Fitting a minibinder to a Halobaculum protein

A glutamate projects from an exposed β-strand of the target, a halobacterial output domain-containing protein from Halobaculum. That strand and the helical surface beside it form the site for a 92-residue minibinder. All structures and binding outcomes here are computed, and none has been measured in a laboratory.

Target sequence: MSKQETRRRAAAERRPSELVVEHVAAAEGVSPAALEDRLHDAVDPEALDGVVRSGSPDVEVTVRFGGYLVTVVGGRTPEVTVRPVD

Starting binder: PEYLAALVSAEREGDEYVIRLRIPSRLLARFVRELERRLRGFGGFRIELFGFSPGPEREVLLVIRVRSRAALDAVIRFLREFYRRHLRRRRR

The predicted pose of the binder on its target:
């Protein structure tokens, strides 16, 4: 299995909550470890994971976290979109 | 019923019907899974999750957006059934 294929599989298997943190950290220009806001203060990460993983692509979840609105679309490969809160 | 007392609002916003309610975090995944099955065929719906209520039972503020009156009515029926199934006491 190629190195890139392994990375794609790992990304596809990551928890939706981890993807949320990674996308917000990227929007802030920092590593996830350097992010000041903590996801569990905004939402239960296990509840978020459960909702996204149990849903079809018709399920769309939005979380307010770290000054952003983060939208996660359910399915095999969750899609994550980050927008600043106006 | 206690579940209905947790309903915050149900109103129309533009071309959507918006239902806001509070749900114990422990029931959230089951709630969404069962709701999705009930809404199959109505098109997509969106769910927004917001922080936790203080207190002994952690609750999530849940916002459900649907695009038709038929979908709204289905959500309301589902809420009644979900309460009966998951919050019914063992009195019988």
């Amino acid at each position: 299995m190629s190195k890139q294929e392994t990375r794609r599989r790992a990304a596809a298997e990551r928890r939706p909550s981890e993807l949320v943190v990674e996308h917000v950290a990227a929007a802030e220009g920092v590593s996830p470890a350097a992010l000041e806001d903590r996801l569990h203060d905004a939402v239960d990460p296990e509840a978020l994971d459960g909702v996204v993983r149990s849903g079809s692509p018709d399920v769309e979840v939005t979380v307010r976290f770290g000054g952003y609105l983060v939208t996660v679309v359910g399915g095999r490969t969750p899609e994550v979109t980050v927008r600043p809160v106006d | 019923p206690e579940y209905l007392a947790a309903l915050v609002s149900a109103e129309r916003e533009g071309d959507e019907y918006v239902i806001r309610l509070r749900i114990p975090s422990r029931l959230l995944a089951r709630f969404v899974r069962e709701l999705e099955r009930r809404l199959r065929g109505f098109g997509g719906f969106r769910i927004e999750l917001f922080g936790f209520s203080p207190g002994p039972e952690r609750e999530v503020l849940l916002v459900i957006r649907v695009r038709s009156r038929a979908a709204l009515d289905a959500v309301i029926r589902f809420l009644r059934e979900f309460y009966r199934r998951h919050l019914r006491r063992r009195r019988r």

At the start, the binder's third strand pairs with the target strand, making backbone hydrogen bonds to the glutamate, target Glu60, and to target Thr62. The binder's second helix lies across target Ala47, Gly50 and Val51. Each mutant is compared with its parent, the best design so far. Residues belong to the binder unless marked as the target's.

Q: Ala10, in the first strand, has no lasting target contact. Glu36, in the second helix, hydrogen-bonds to target Ser56 and touches target Gly55 and Val59. Do Ala10 to Val and Glu36 to His make the binder less effective?

A: No, it is predicted to be about equally effective, and the parent stays. Val10 makes no steady contact, and His36 keeps only the one with target Val59. The lost hydrogen bonds may be dispensable, or the mutations may offset each other.

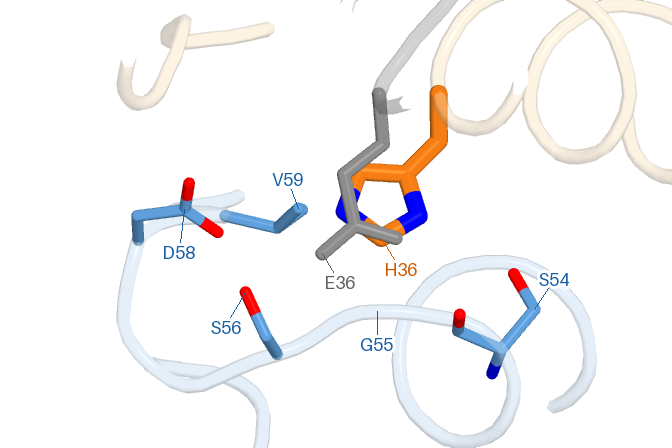
Glu36 to His near target Ser56 and Val59, with the old side chain gray, the new one orange and target residues blue. Here and below, any dashes link polar atoms that lie close in one sampled model; some don't hold up in repeat predictions, and the text doesn't count them.

Q: Ser25, in the second helix, hydrogen-bonds to target Asp44. Loop residue Gly44 grazes target Asp58, and Phe45, in the third strand, rests on target Val59. Would you keep or drop a mutant with Ser25 to Glu, Gly44 to Lys and Phe45 to Leu?

A: Keep it; predicted binding improves greatly, and it becomes the parent. Lys44 forms a salt bridge with target Glu60 and hydrogen-bonds to the backbone of target Pro57. Leu45 pairs its backbone with target Asp58 and Glu60. Glu25 bonds to the backbone of target Asp44 despite their like charges, and Arg58 gains a hydrogen bond to target His40. Longer strand pairing and complementary charge plausibly help, though no single mutation can take the credit.

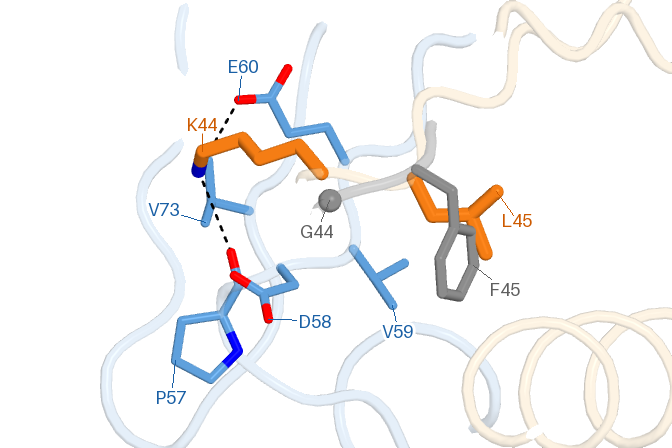
Phe45 to Leu and Gly44 to Lys beside target Asp58, Val59 and Glu60.

Q: Glu25 bonds to the backbone of target Asp44, while Arg33, on the same helix, leans on target Ser54. Do Glu25 to Asp and Arg33 to Asp leave affinity intact?

A: No, predicted affinity drops. Asp25 loses the hydrogen bond but stays near the negative charge of target Asp44, and Asp33 hardly reaches target Ser54. The shorter acid at position 25 may suffer the repulsion without the compensating bond.

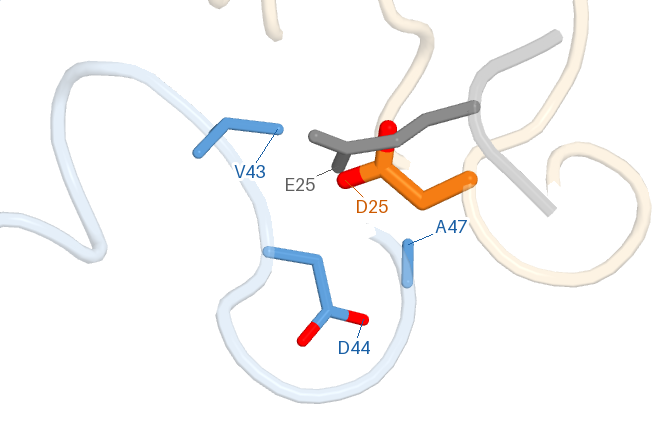
Glu25 to Asp beside target Val43, Asp44 and Ala47.

Q: Loop residue Arg58 lies against target His40 and hydrogen-bonds to its backbone and side chain. Is Arg58 to His enhancing, neutral or detrimental for affinity?

A: Detrimental, by prediction. His58 has no steady contact, and a salt bridge from Arg46 to target Glu60 also disappears. Histidine probably lacks the reach of arginine.

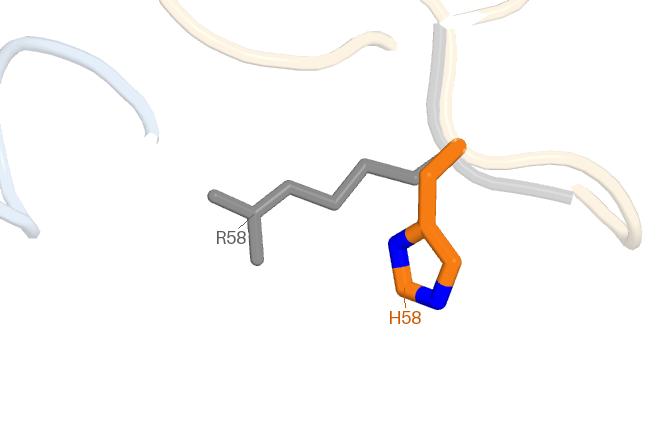
Arg58 to His, with the old binder laid onto the new pose and no target residue near enough to draw.

Q: Leu28 and Val32, in the second helix, both press on target Val51, and Lys44 contacts target Pro57, Asp58 and Glu60. Can you tell whether Leu28 to Ser, Val32 to Ile and Lys44 to Arg damage the interface?

A: Yes, predicted binding suffers badly. The binder cannot be placed reliably, so its new contacts are unknown. Losing leucine from a hydrophobic patch is one plausible cause, but the other mutations may contribute.

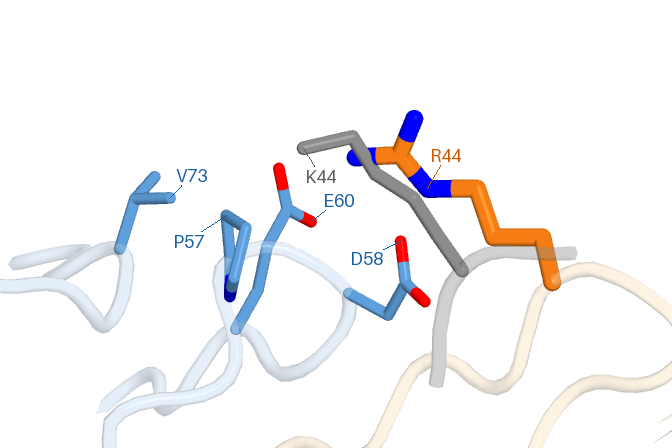
Lys44 to Arg near target Pro57, Asp58 and Glu60.

Q: Arg33 touches target Ser54, Phe52 in the third strand covers target Ala42 and Val43, and Arg58 bonds to target His40. What happens with Arg33 to Lys, Phe52 to Val and Arg58 to Met?

A: Binding is expected to deteriorate. Lys33 only brushes target Ser54, and Val52 and Met58 lose steady contact, although Gly51 gains a backbone bond to target Ala42. This fits a need for arginine at position 58, though the smaller Val52 may also cost packing.

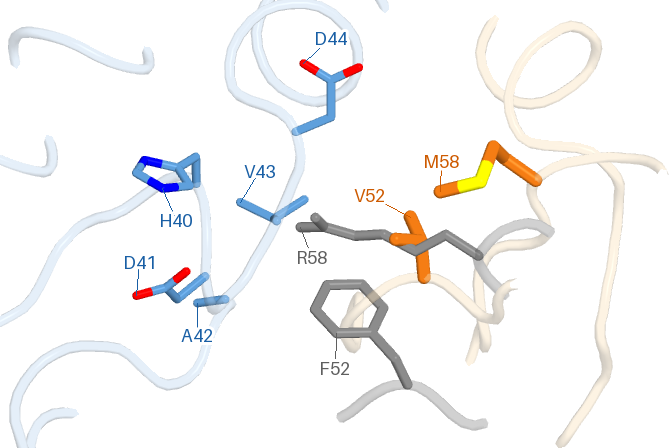
Arg58 to Met and Phe52 to Val near target His40, Ala42 and Val43.

Q: Glu36 hydrogen-bonds to target Ser56 and touches target Val59. Does Glu36 to His, on its own, render the binder less effective?

A: No, it is predicted to be more effective, and this mutant becomes the parent. His36 retains only the packing against target Val59, so the contacts do not explain the gain. Removing a negative charge near an acidic surface may help. The earlier neutral result involved Val10 and a different parent, either of which could account for the difference.

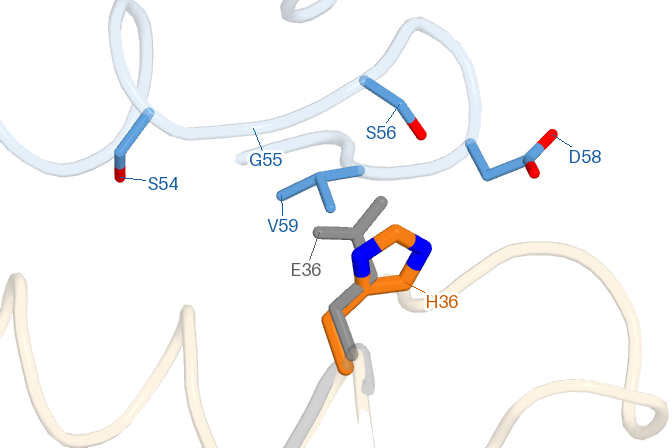
Glu36 to His beside target Ser56, Asp58 and Val59.

Q: Arg92, the binder's last residue, has no steady target contact. Would you keep or drop Arg92 to Gln?

A: Either way; predicted binding hardly shifts, and the parent stays. Gln92 is likewise unengaged, which probably explains the tolerance.

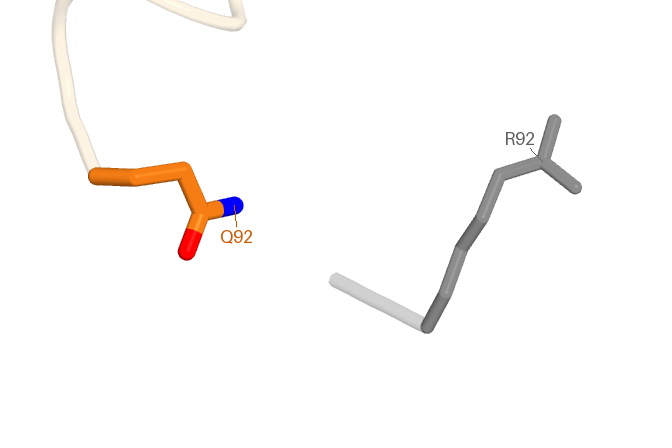
Arg92 to Gln, with the old binder overlaid on the new pose and no target residue within drawing range.

Q: Ala29, in the second helix, sits against target Gly50 and Val51, while Phe50, in the third strand, skims target Arg64. Does affinity stay intact with Ala29 to Asn and Phe50 to Trp?

A: No, computed affinity falls. Asn29 touches only target Gly50, and Trp50 finds no stable partner. Leu28 also leaves target Val51, and Lys44 leaves target Asp58, suggesting that one or both larger side chains shift the fit.

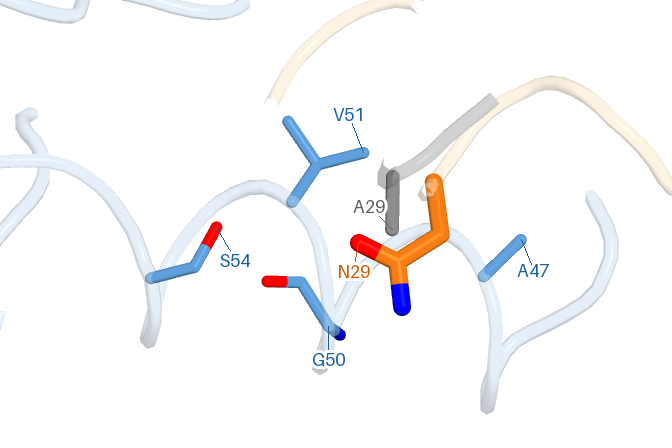
Ala29 to Asn facing target Ala47, Gly50 and Val51.

Q: Ile47, in the third strand, makes backbone hydrogen bonds with target Glu60 and Thr62. How would you classify Ile47 to His: enhancing, neutral or detrimental?

A: Strongly detrimental in the prediction. No dependable arrangement of the complex emerges. Although the bonds belong to the backbone, the hydrophobic, β-branched side chain of isoleucine probably helps hold the strand in shape for pairing.

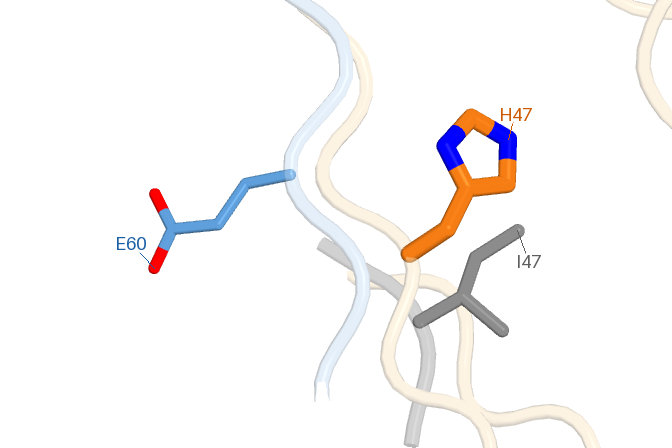
Ile47 to His beside target Glu60.

Q: Leu45 pairs its backbone with target Asp58 and Glu60. Can you tell whether Leu45 to Met damages the interface?

A: Yes, modelled binding suffers greatly. Met45 preserves the pairing, while Leu49 loses contact with target Val63 and the second helix gains some contacts. These shifts do not readily explain so large a loss. Leucine's particular shape may help seat the strand.

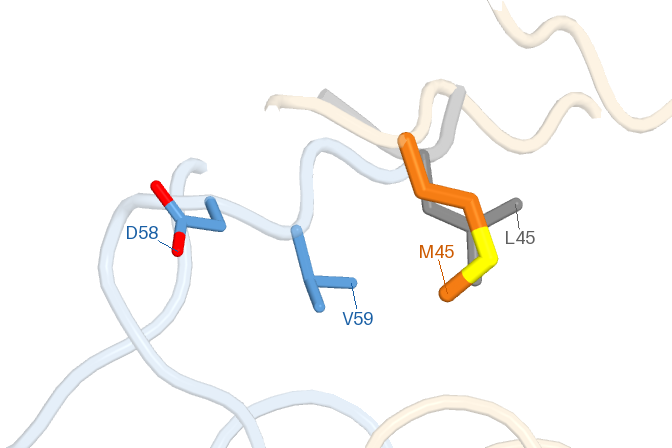
Leu45 to Met next to target Asp58 and Val59.

Q: Lys44 touches target Asp58 and forms a salt bridge with target Glu60, while Leu45 bonds to the backbone of both. What happens to binding with Lys44 to Trp and Leu45 to Ile?

A: It is predicted to deteriorate sharply. Trp44 makes no lasting contact, and Ile45 merely grazes the target. Losing both the salt bridge and this stretch of pairing is the likely reason.

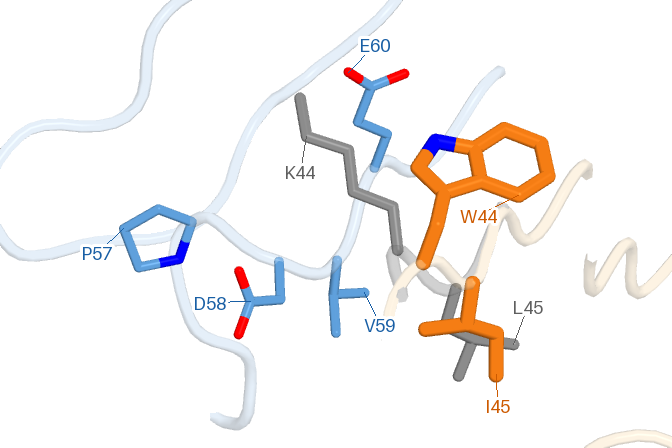
Leu45 to Ile and Lys44 to Trp near target Asp58, Val59 and Glu60.

Q: Lys44 and Leu45 still engage target Asp58 and Glu60, whereas Leu79, in the third helix, has no steady target contact. Do Lys44 to Pro, Leu45 to Phe and Leu79 to Ile render the binder less effective?

A: Yes, far less effective by prediction. Pro44 touches target Asp58 but cannot form a salt bridge. Phe45 rests on target Val59 and keeps the backbone bond to target Asp58, but not to target Glu60. A weaker hold on that glutamate may be responsible.

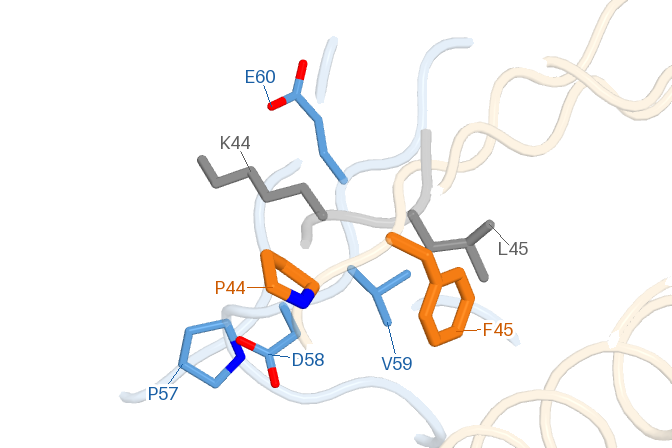
Leu45 to Phe and Lys44 to Pro alongside target Asp58, Val59 and Glu60.

Q: Ala29 contacts target Gly50 and Val51, and Gly51, in the binder's third strand, just brushes target Ala42. Would you keep or drop Ala29 to Glu with Gly51 to Pro?

A: Keep it; predicted binding improves, and this becomes the parent. Pro51 nestles against target Ala42, Glu29 touches target Gly50, and His36 gains a hydrogen bond to target Ser56. Proline may add packing and stiffen the backbone, but its share cannot be separated from that of Glu29.

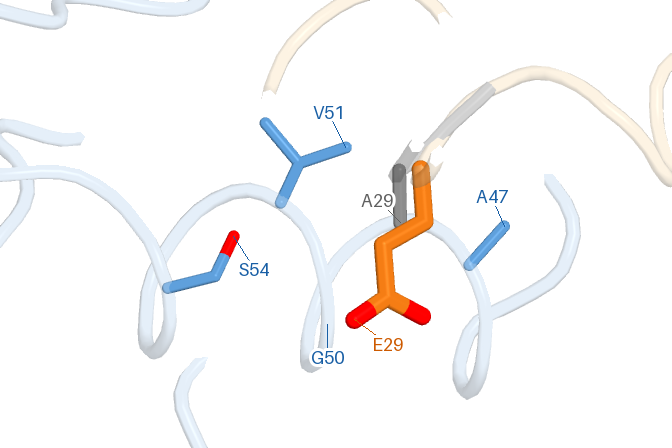
Ala29 to Glu facing target Gly50, Val51 and Ser54.

Q: Glu29 rests on target Gly50, and Arg46, in the third strand, forms a salt bridge with target Glu60. Do Glu29 to Arg and Arg46 to Tyr leave affinity intact?

A: No, expected affinity drops. Both new residues touch the same partners, but uncharged Tyr46 cannot form the salt bridge, a plausible source of the loss.

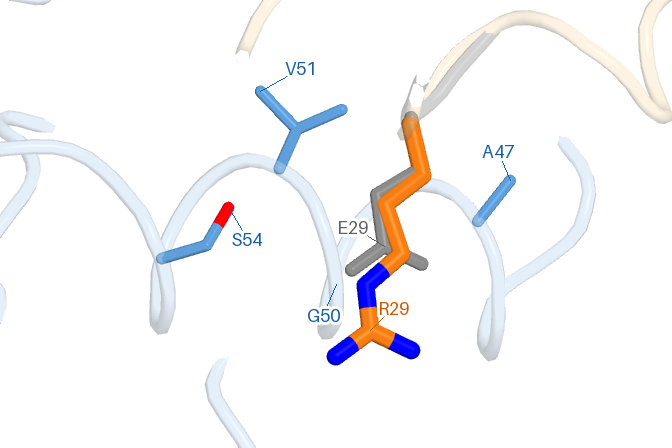
Glu29 to Arg near target Ala47, Gly50 and Ser54.

Q: In this parent, Arg33 scarcely meets target Ser54, and its helix neighbor Glu34 has no steady target contact. Are Arg33 to Val and Glu34 to Gly together enhancing, neutral or detrimental?

A: Neutral, as computed, so the parent stays. Val33 barely reaches target Ser54 and Gly34 remains unengaged, suggesting that both positions are peripheral.

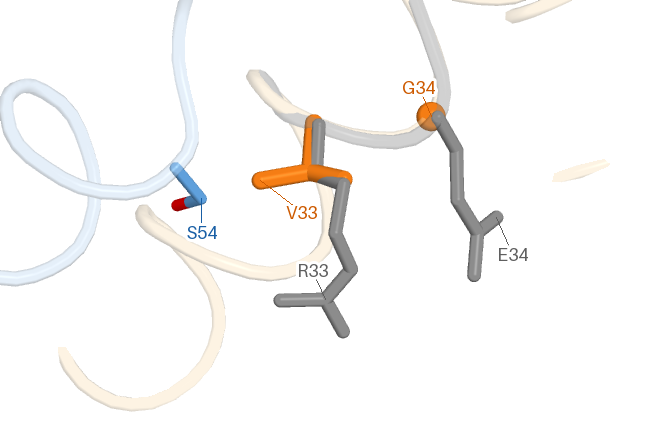
Arg33 to Val and Glu34 to Gly near target Ser54.

Q: Glu29 lies against target Gly50, and loop residue Gly43 grazes target Asp58. Can you tell whether Glu29 to Pro and Gly43 to Ile damage the interface?

A: Yes, predicted binding suffers severely. Pro29 touches target Ala47 and Gly50, and Ile43 only skims target Asp58. Lys44 and Arg46 lose their salt bridges to target Glu60, and Leu49 leaves target Val63. Proline may distort the helix, or the loop may need glycine's flexibility.

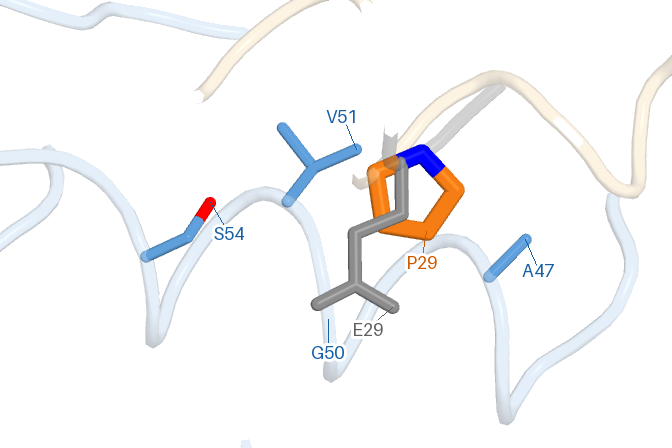
Glu29 to Pro opposite target Ala47, Gly50 and Val51.

The best design carries Ser25 to Glu, Ala29 to Glu, Glu36 to His, Gly44 to Lys, Phe45 to Leu and Gly51 to Pro. It is predicted to bind far better than the start, with a confidently modelled interface.

Final binder: PEYLAALVSAEREGDEYVIRLRIPERLLERFVRELHRRLRGFGKLRIELFPFSPGPEREVLLVIRVRSRAALDAVIRFLREFYRRHLRRRRR

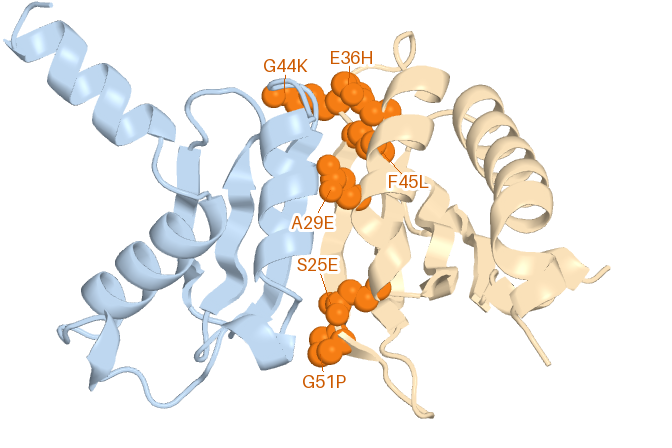
The final complex, with the target pale blue, the binder pale orange and side chains that differ from the start as orange spheres.

The predictions favor a binder strand that pairs with the target from Asp58 to Thr62, using leucine at position 45, isoleucine at 47 and Leu49 against target Val61 and Val63. They favor positive side chains at 44 and 46 around target Glu60, and a long arginine at 58 reaching target His40. On the helix, they favor hydrophobic Leu28 and Val32 over target Ala47 and Val51, with histidine at 36 in this background. Glu25, Glu29 and Pro51 belong to favored combinations, though none is tested alone.

The predictions disfavor histidine at 47 or 58, and even the conservative methionine at 45. Combinations that remove the salt bridges to target Glu60, make position 28 small and polar, or put proline in the helix while replacing Gly43 are also best avoided.